# Reading the interface between a minibinder and a DUF596 protein

The target is a DUF596 domain-containing protein from Enterobacterales, and the sequence shown may be only one domain of it. The site spans helices, loops and strands, mixing aromatic and acidic side chains with exposed backbone. The binder is an 87-residue helical minibinder.

Target sequence: MKPIIPDSLYEERAYTLEGMAIDALWGVSCPDEDIWNDAFPFEEKKEYFFAFLQRLLQDGKIKLASRGKFLEGSVDEQIALYREKFPKNQEEMDADAFDGFWFLTEECPGGIVWIHDSGYEDWT

Starting binder: SINLEKLKEFLKGKEVPTIAGAMQSLVLRKLMREGKMTVEESDKVPDKYREIAEKKGVEEAAREVGDFLMKEYPEERDLVEAFLEAL

Here is the predicted structure of the unmutated complex.
């Protein structure tokens, strides 16, 4: 079930994450009361992550890119690719390194490019 | 805990913006989790990176931000150095 993210939480996190890499989004993909809660379930965190990612893409605050090129396809198609490749559990996410390591690997379809109102692209 | 050897191996050959973004996200999240940095303080770091990158390029920005983080948070030296060594 997809979480409902309050507009205020979305706007706050979009503001604080600007300029950061996509693993930072993963780090805050939960309700405020669950920030730093290591027991927060992986599947719920995954659905929060995709809810944030989808809104950021739909609102034009970010684009996803790999190897210097923006990913092709609609927002829905890009989300589907990400879901297909996404780690199945926390152990795969960590890959024996740290929480969010998967996002740095070649398995991750793309990273965040922050799109500023001026048109400046902040590649991460 | 963070596995520095695996991080260093992964970072080989990555693009500078990728290294800088990962450095900021990982180090800032760690500091906030440990209560050493507020969200407001963390917001200033990507702004600093972007300001330097626009004037001096992304590699210099990554180095200056990394140096800032090591100066302000010396306990994070090993982690930050792992990123800087990859530049």
């Amino acid at each position: 079930m997809k979480p409902i993210i309050p507009d205020s939480l979305y706007e706050e996190r979009a503001y604080t994450l600007e300029g950061m890499a996509i693993d930072a989004l993963w780090g805050v993909s939960c309700p405020d009361e669950d920030i730093w809660n290591d027991a927060f379930p992986f599947e719920e965190k995954k659905e929060y992550f995709f809810a944030f990612l989808q809104r950021l893409l739909q609102d034009g605050k970010i684009k996803l890119a790999s190897r210097g090129k923006f990913l092709e396809g609609s927002v829905d198609e890009q989300i589907a690719l990400y879901r297909e490749k996404f780690p199945k559990n926390q152990e795969e996410m960590d890959a024996d390194a740290f929480d969010g390591f998967w996002f740095l690997t070649e398995e991750c379809p793309g990273g965040i490019v922050w799109i500023h109102d001026s048109g400046y692209e902040d590649w991460t | 805990s963070i596995n520095l050897e695996k991080l260093k191996e992964f970072l080989k050959g990555k693009e500078v913006p990728t290294i800088a973004g990962a450095m900021q996200s990982l180090v800032l999240r760690k500091l906030m989790r440990e209560g050493k940095m507020t969200v407001e303080e963390s917001d200033k770091v990507p702004d600093k990176y972007r300001e330097i990158a626009e004037k001096k390029g992304v590699e210099e920005a990554a180095r200056e931000v990394g140096d800032f983080l090591m100066k302000e948070y010396p306990e994070e030296r090993d982690l930050v150095e792992a990123f800087l060594e990859a530049l």

The binder's N-terminus and first helix meet the target between Ala95 and Glu106. Its second helix crosses target Met20, Asp23 and Ala24 and reaches Trp36, while its third lies against target Thr16, Gly19, His116 and Tyr120.

All structures and outcomes here are computed, with a prediction rather than an experiment deciding each comparison. Each candidate carries one edit and is compared with the template, meaning the best design so far.

## The third helix and target Thr16

Predicted affinity for the target with leucine in place of Val39 is essentially unchanged. Either side chain rests against target Thr16, so leucine's extra carbon finds no new partner. The template keeps valine.

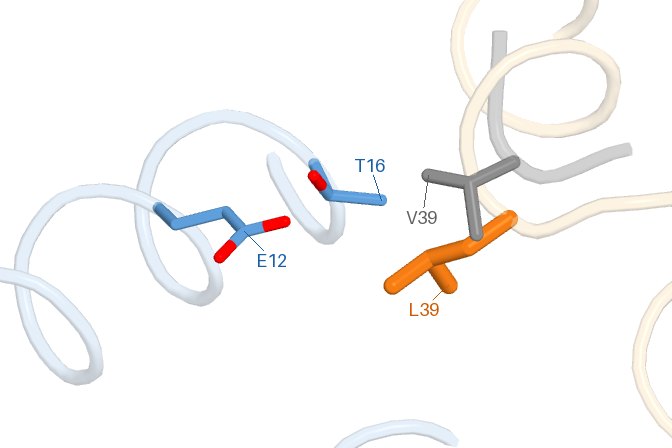
Leucine in place of Val39 near target Glu12 and Thr16, with the old side chain gray, the new one orange and target residues blue. Throughout, dashed lines are the polar contacts of just the one model drawn; the text counts only contacts that most of the models share.

## Around target Ala97 and Trp36

When glutamate is introduced in place of Asn3, the modelled complex is weaker. In the binder's N-terminal loop, Asn3 hydrogen-bonds to the backbone of target Asp96, lies against Ala97 and pairs with it backbone to backbone. Glutamate's side chain cannot donate a hydrogen bond and would bring negative charge near an aspartate. That explanation is tentative, since this candidate cannot be placed reliably on the target. Asn3 stays.

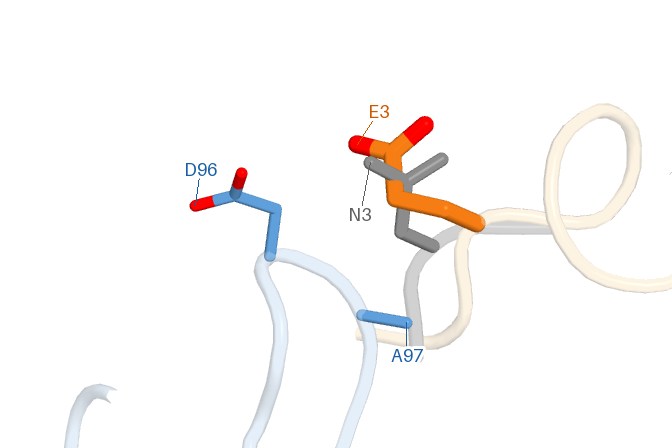
Glutamate in place of Asn3, with target Asp96 and Ala97.

Isoleucine in place of Met32 sends predicted affinity down. Methionine extends from the second helix to target Trp36, whereas the candidate has no dependable bound structure. A shorter, branched side chain may fit the indole ring less well than flexible methionine, which is retained.

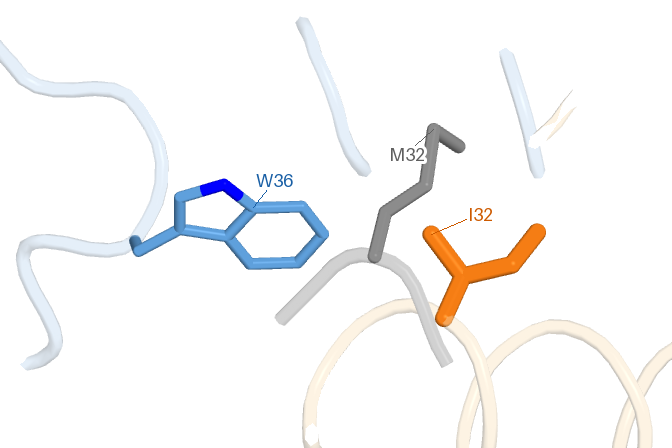
Isoleucine in place of Met32, beside target Trp36.

Relative to the template, phenylalanine in place of Lys6 makes the predicted interaction weaker. This first-helix lysine hydrogen-bonds to the backbone of target Ala95 and lies along Asp96, Ala97 and Phe101. Phenylalanine cannot make that bond, which may matter in this template, but the candidate's placement is too uncertain to tell. The edit is dropped.

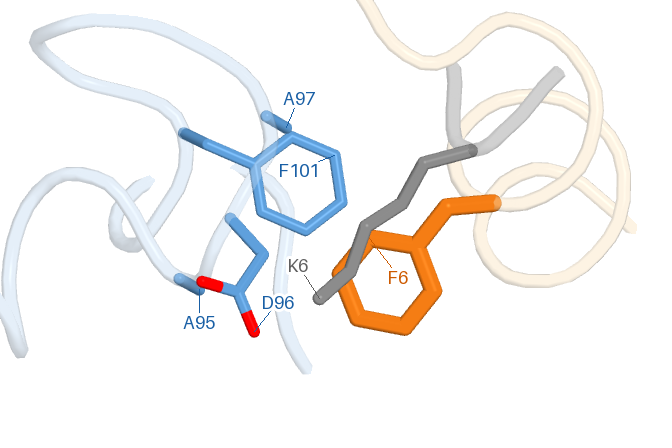
Phenylalanine in place of Lys6, with target Ala95, Asp96, Ala97 and Phe101.

With valine in place of Arg33, the binder is expected to bind less tightly. From the second helix, arginine leans on target Trp36 and forms a salt bridge with Asp38. Valine has neither the length nor the charge for that role, a plausible cause, although no trustworthy model of its complex emerges. Arg33 remains.

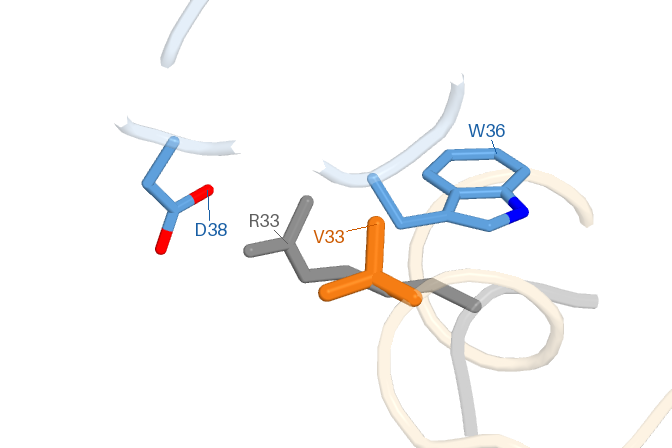
Valine in place of Arg33, with target Trp36 and Asp38.

For the candidate with isoleucine in place of Arg33, predicted engagement with the target fades. Its bound arrangement is also uncertain. A somewhat larger hydrophobic group is still no substitute, suggesting that the position depends on arginine's reach, its charge or both. The starting design is still the template.

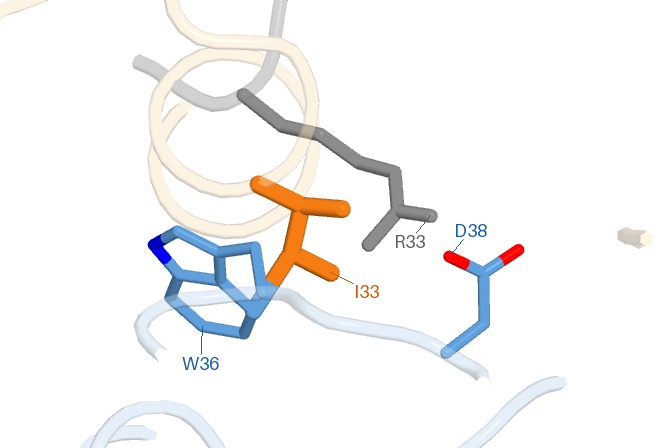
Isoleucine in place of Arg33, with target Trp36 and Asp38.

## Target Tyr15 to Glu18, and the target's C-terminus

Predicted affinity with arginine in place of Asp43 is greatly improved. Aspartate, on the third helix, merely rests against target Thr16. Arginine lies along target Tyr15, Thr16 and Glu18 and hydrogen-bonds to the backbone of each. Here a target helix gives way to a loop, an arrangement that often leaves carbonyl oxygens free, and a long, positively charged donor probably suits them far better than a carboxylate.

Elsewhere, binder Glu40 gains a hydrogen bond to target Tyr15, while binder Met32 loses contact with target Trp36. Arg43 enters the template.

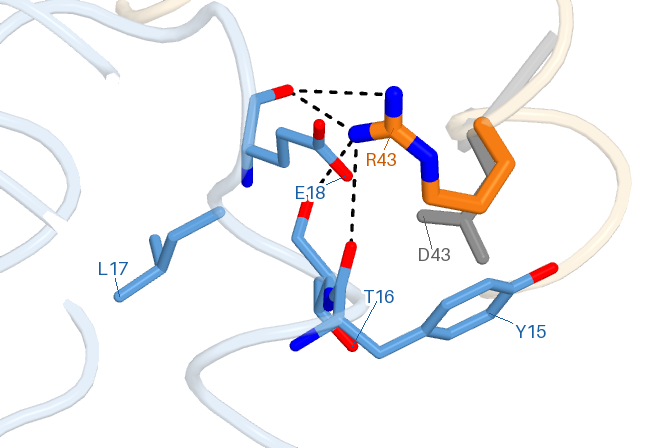
Arginine in place of Asp43, with target Tyr15, Thr16, Leu17 and Glu18.

When histidine is introduced in place of Pro17, the modelled complex is tighter. Proline, early in the second helix, touches target Trp123. Histidine keeps that contact and adds a hydrogen bond to the backbone of Thr124, the target's terminal residue. Reaching this additional partner may explain the gain, and His17 joins Arg43 in the template.

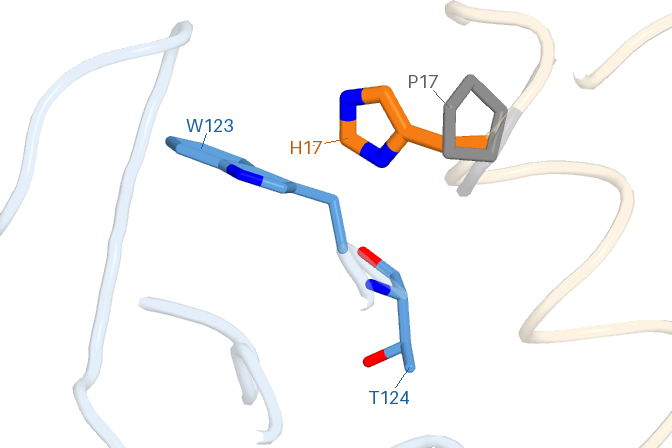
Histidine in place of Pro17, with target Trp123 and Thr124.

## Beside target Phe101 and Leu104

Phenylalanine in place of Lys6, tried on this updated template, leaves predicted affinity about level. The ring keeps lysine's contacts with target Ala97 and Phe101 but gives up the bond to Ala95. Binder Asn3 also loses its hold on target Asp96 and Ala97, while binder Arg29 gains a salt bridge with target Asp99.

The same edit is unfavorable in the starting design, so perhaps Arg43 and His17 now steady the complex enough to absorb a local loss. An edit's effect can depend on the rest of the interface. The template keeps Lys6.

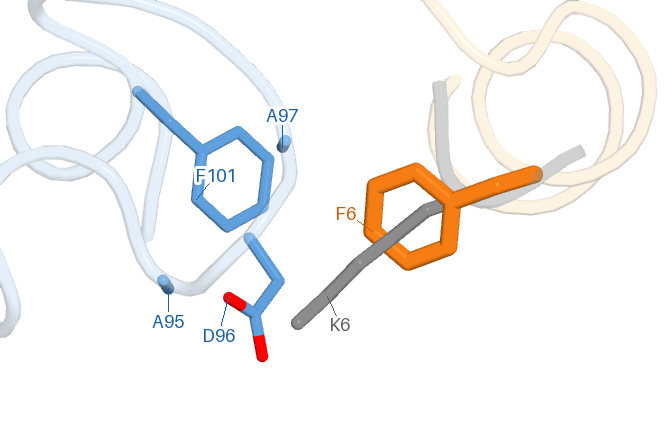
Phenylalanine in place of Lys6, near target Ala95, Asp96, Ala97 and Phe101.

Relative to the template, glycine in place of Ala22 makes the predicted interaction neither stronger nor weaker. This second-helix alanine only grazes target Ala21 and Leu104, and glycine still brushes Ala21. The methyl group seems to contribute little to the interface, though Ala22 stays.

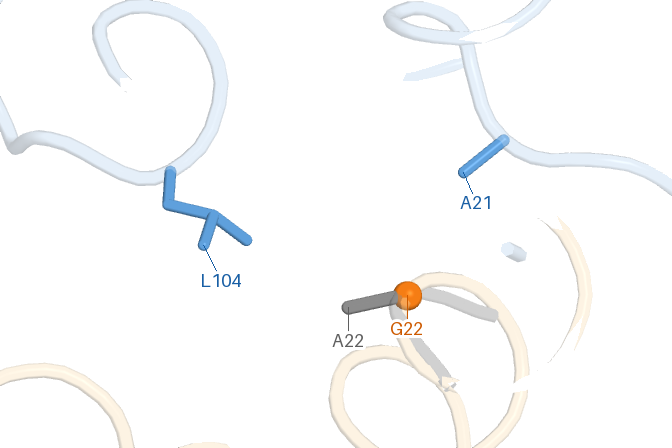
Glycine in place of Ala22, with target Ala21 and Leu104.

## Along the target's strands

With serine in place of Arg50, the binder is expected to bind about as tightly. Arginine stretches from the third helix across target His116 and Tyr120, whereas serine hydrogen-bonds to target Asp122. The new polar contact may offset the lost packing. Arg50 is kept.

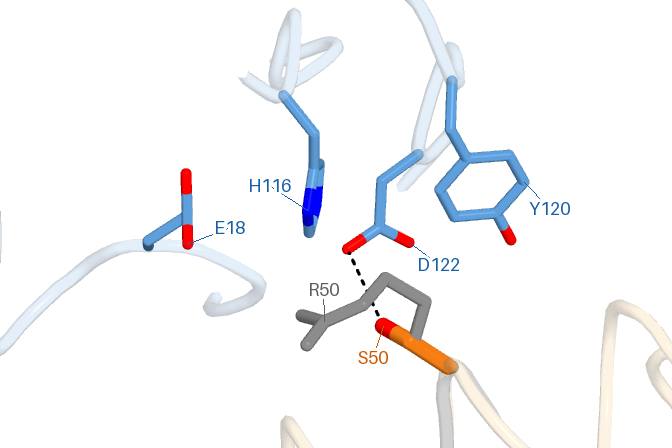
Serine in place of Arg50, with target Glu18, His116, Tyr120 and Asp122.

For the candidate with tryptophan in place of His17, predicted engagement remains steady. The hydrogen bond to target Thr124 disappears, but the larger ring lies against both Trp123 and Thr124. Broader packing apparently can stand in for that bond. The template retains histidine.

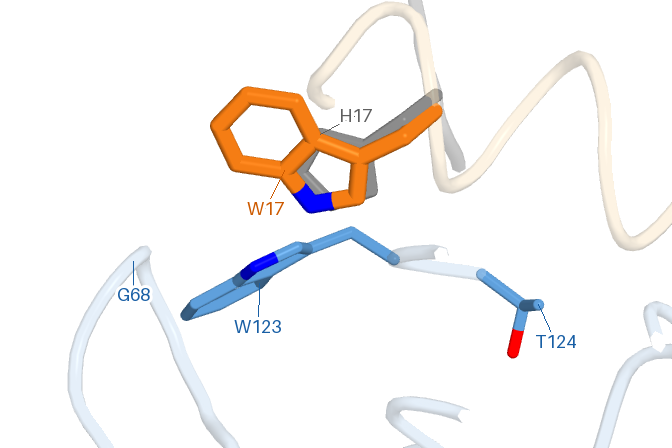
Tryptophan in place of His17, with target Gly68, Trp123 and Thr124.

## The middle of the second helix

Computed affinity with tyrosine in place of Ser25 is about the same. Serine touches target Ala21 and Ala24 and hydrogen-bonds to Asp23. Tyrosine instead lies against target Asp23, Ala24 and Phe98 and bonds to the backbone of Asp99.

Binder Arg29 shifts as well. It gives up its contacts with target Asp23 and Ala24, including the Asp23 salt bridge, and settles against target Gly27 and Trp36, bonding to the Gly27 backbone. Gains and losses plausibly cancel, and Ser25 stays.

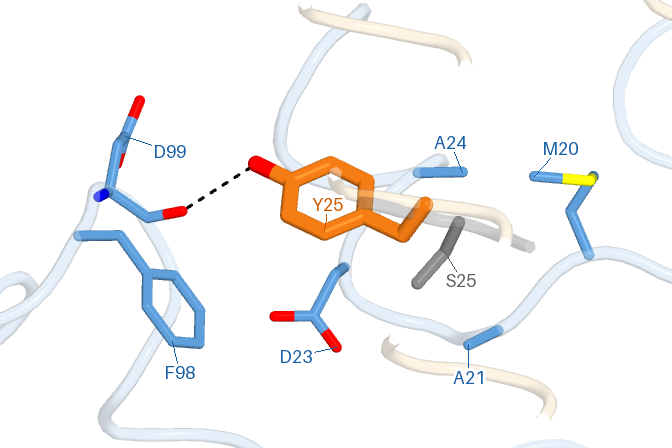
Tyrosine in place of Ser25, with target Ala21, Asp23, Ala24, Phe98 and Asp99.

When valine is introduced in place of Ala22, the modelled complex is weaker. Valine makes fuller contact with target Leu104 but no longer brushes Ala21. Binder Pro46 loses target Gly19, while binder Lys6 gains target Asp96. Since glycine is tolerated here, the likely problem is bulk, with a branched side chain nudging the binder out of position. The template keeps alanine.

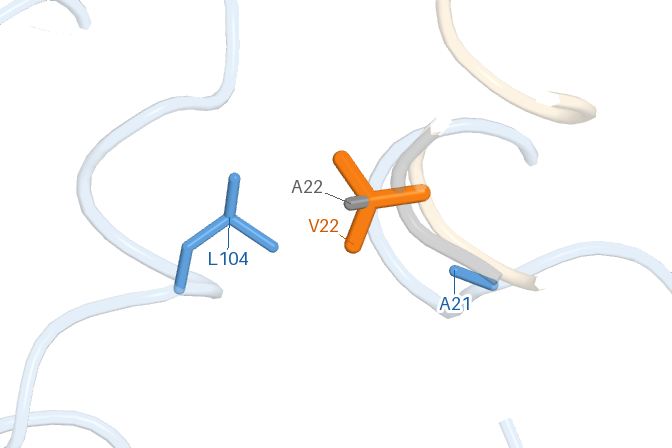
Valine in place of Ala22, with target Ala21 and Leu104.

## The first helix and the start of the second

Valine in place of Phe10 sends predicted affinity up. From the first helix, phenylalanine contacts target Phe101 and Thr105. Valine keeps these and adds Leu104, so the smaller hydrophobic group may let the helix settle more snugly on this patch.

Binder Lys6 also gains contact with target Asp96. Against that, binder Asn3 loses its hydrogen bond to target Asp96, and binder Arg43 loses its bond to target Tyr15, so the contacts only partly explain the result. Val10 enters the template.

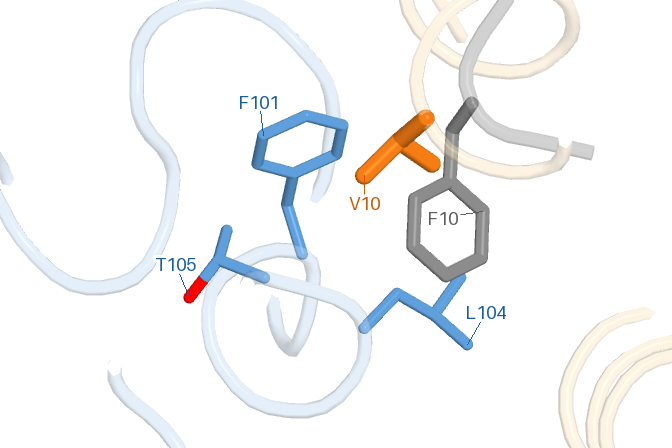
Valine in place of Phe10, with target Phe101, Leu104 and Thr105.

Relative to the template, glutamate in place of Lys6 makes the predicted interaction neither stronger nor weaker. Glutamate still touches target Ala97 and Phe101 but loses the Ala95 hydrogen bond and the Asp96 contact. Binder Arg29 again gains a salt bridge with target Asp99, which may compensate. Even charge reversal is tolerated in this setting, but Lys6 remains.

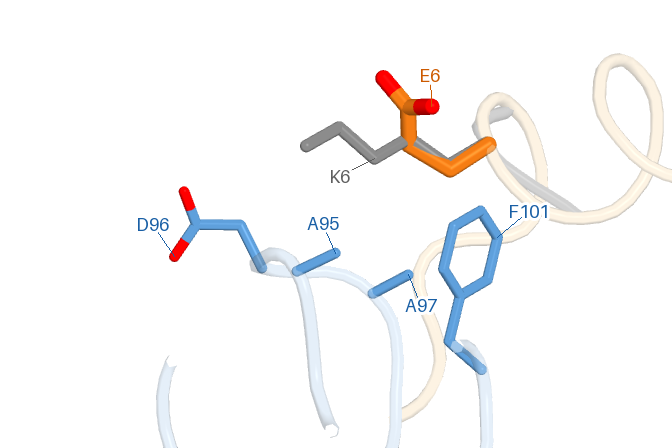
Glutamate in place of Lys6, with target Ala95, Asp96, Ala97 and Phe101.

With leucine in place of His17, the binder is expected to bind less tightly. Leucine touches target Trp123 but loses the bond to Thr124, and binder Arg43 loses its hydrogen bond to target Thr16. Histidine and tryptophan both reach target Thr124, while proline and leucine do not, which suggests that engaging it is what matters here. His17 is kept.

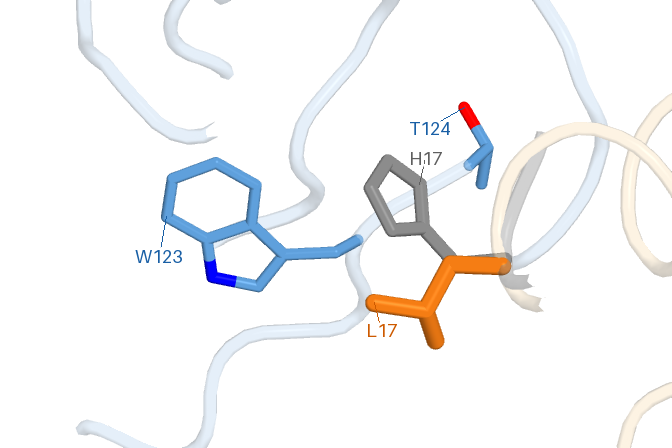
Leucine in place of His17, with target Trp123 and Thr124.

## The whole interface

The best design overall carries valine in place of Phe10, histidine in place of Pro17 and arginine in place of Asp43. Its interface is confidently modelled, and its predicted binding is far better than that of the starting design.

Best design: SINLEKLKEVLKGKEVHTIAGAMQSLVLRKLMREGKMTVEESRKVPDKYREIAEKKGVEEAAREVGDFLMKEYPEERDLVEAFLEAL

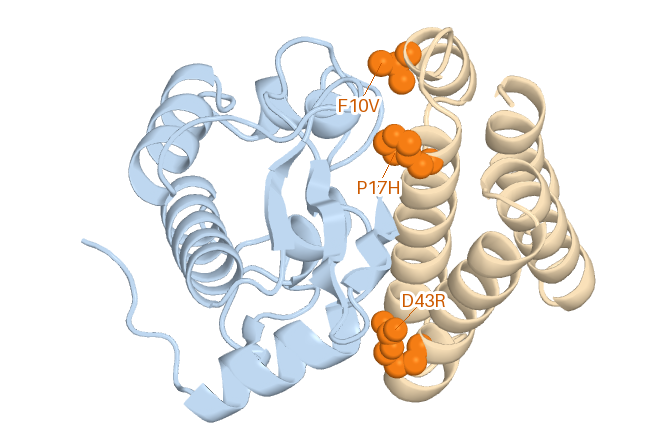
The whole final complex, with the target pale blue, the binder pale orange and the side chains that differ from the start as orange spheres.

The predictions most strongly favor a long, positively charged hydrogen-bond donor at binder position 43, facing the target backbone around Thr16 and Glu18. They also favor a ring at position 17 that reaches both target Trp123 and Thr124, and a compact hydrophobic side chain at position 10 against target Phe101, Leu104 and Thr105.

On evidence from the starting design alone, they favor keeping the amide of binder Asn3 near target Asp96, flexible binder Met32 beside target Trp36, and binder Arg33 within reach of target Asp38. Binder positions 25 and 50 accept the alternatives tried, as does position 6 once Arg43 and His17 are present. The binder choices predicted to weaken the complex are glutamate at 3, aspartate at 43, a side chain at 17 that misses target Thr124, and the beta-branched residues tried at 22, 32 and 33.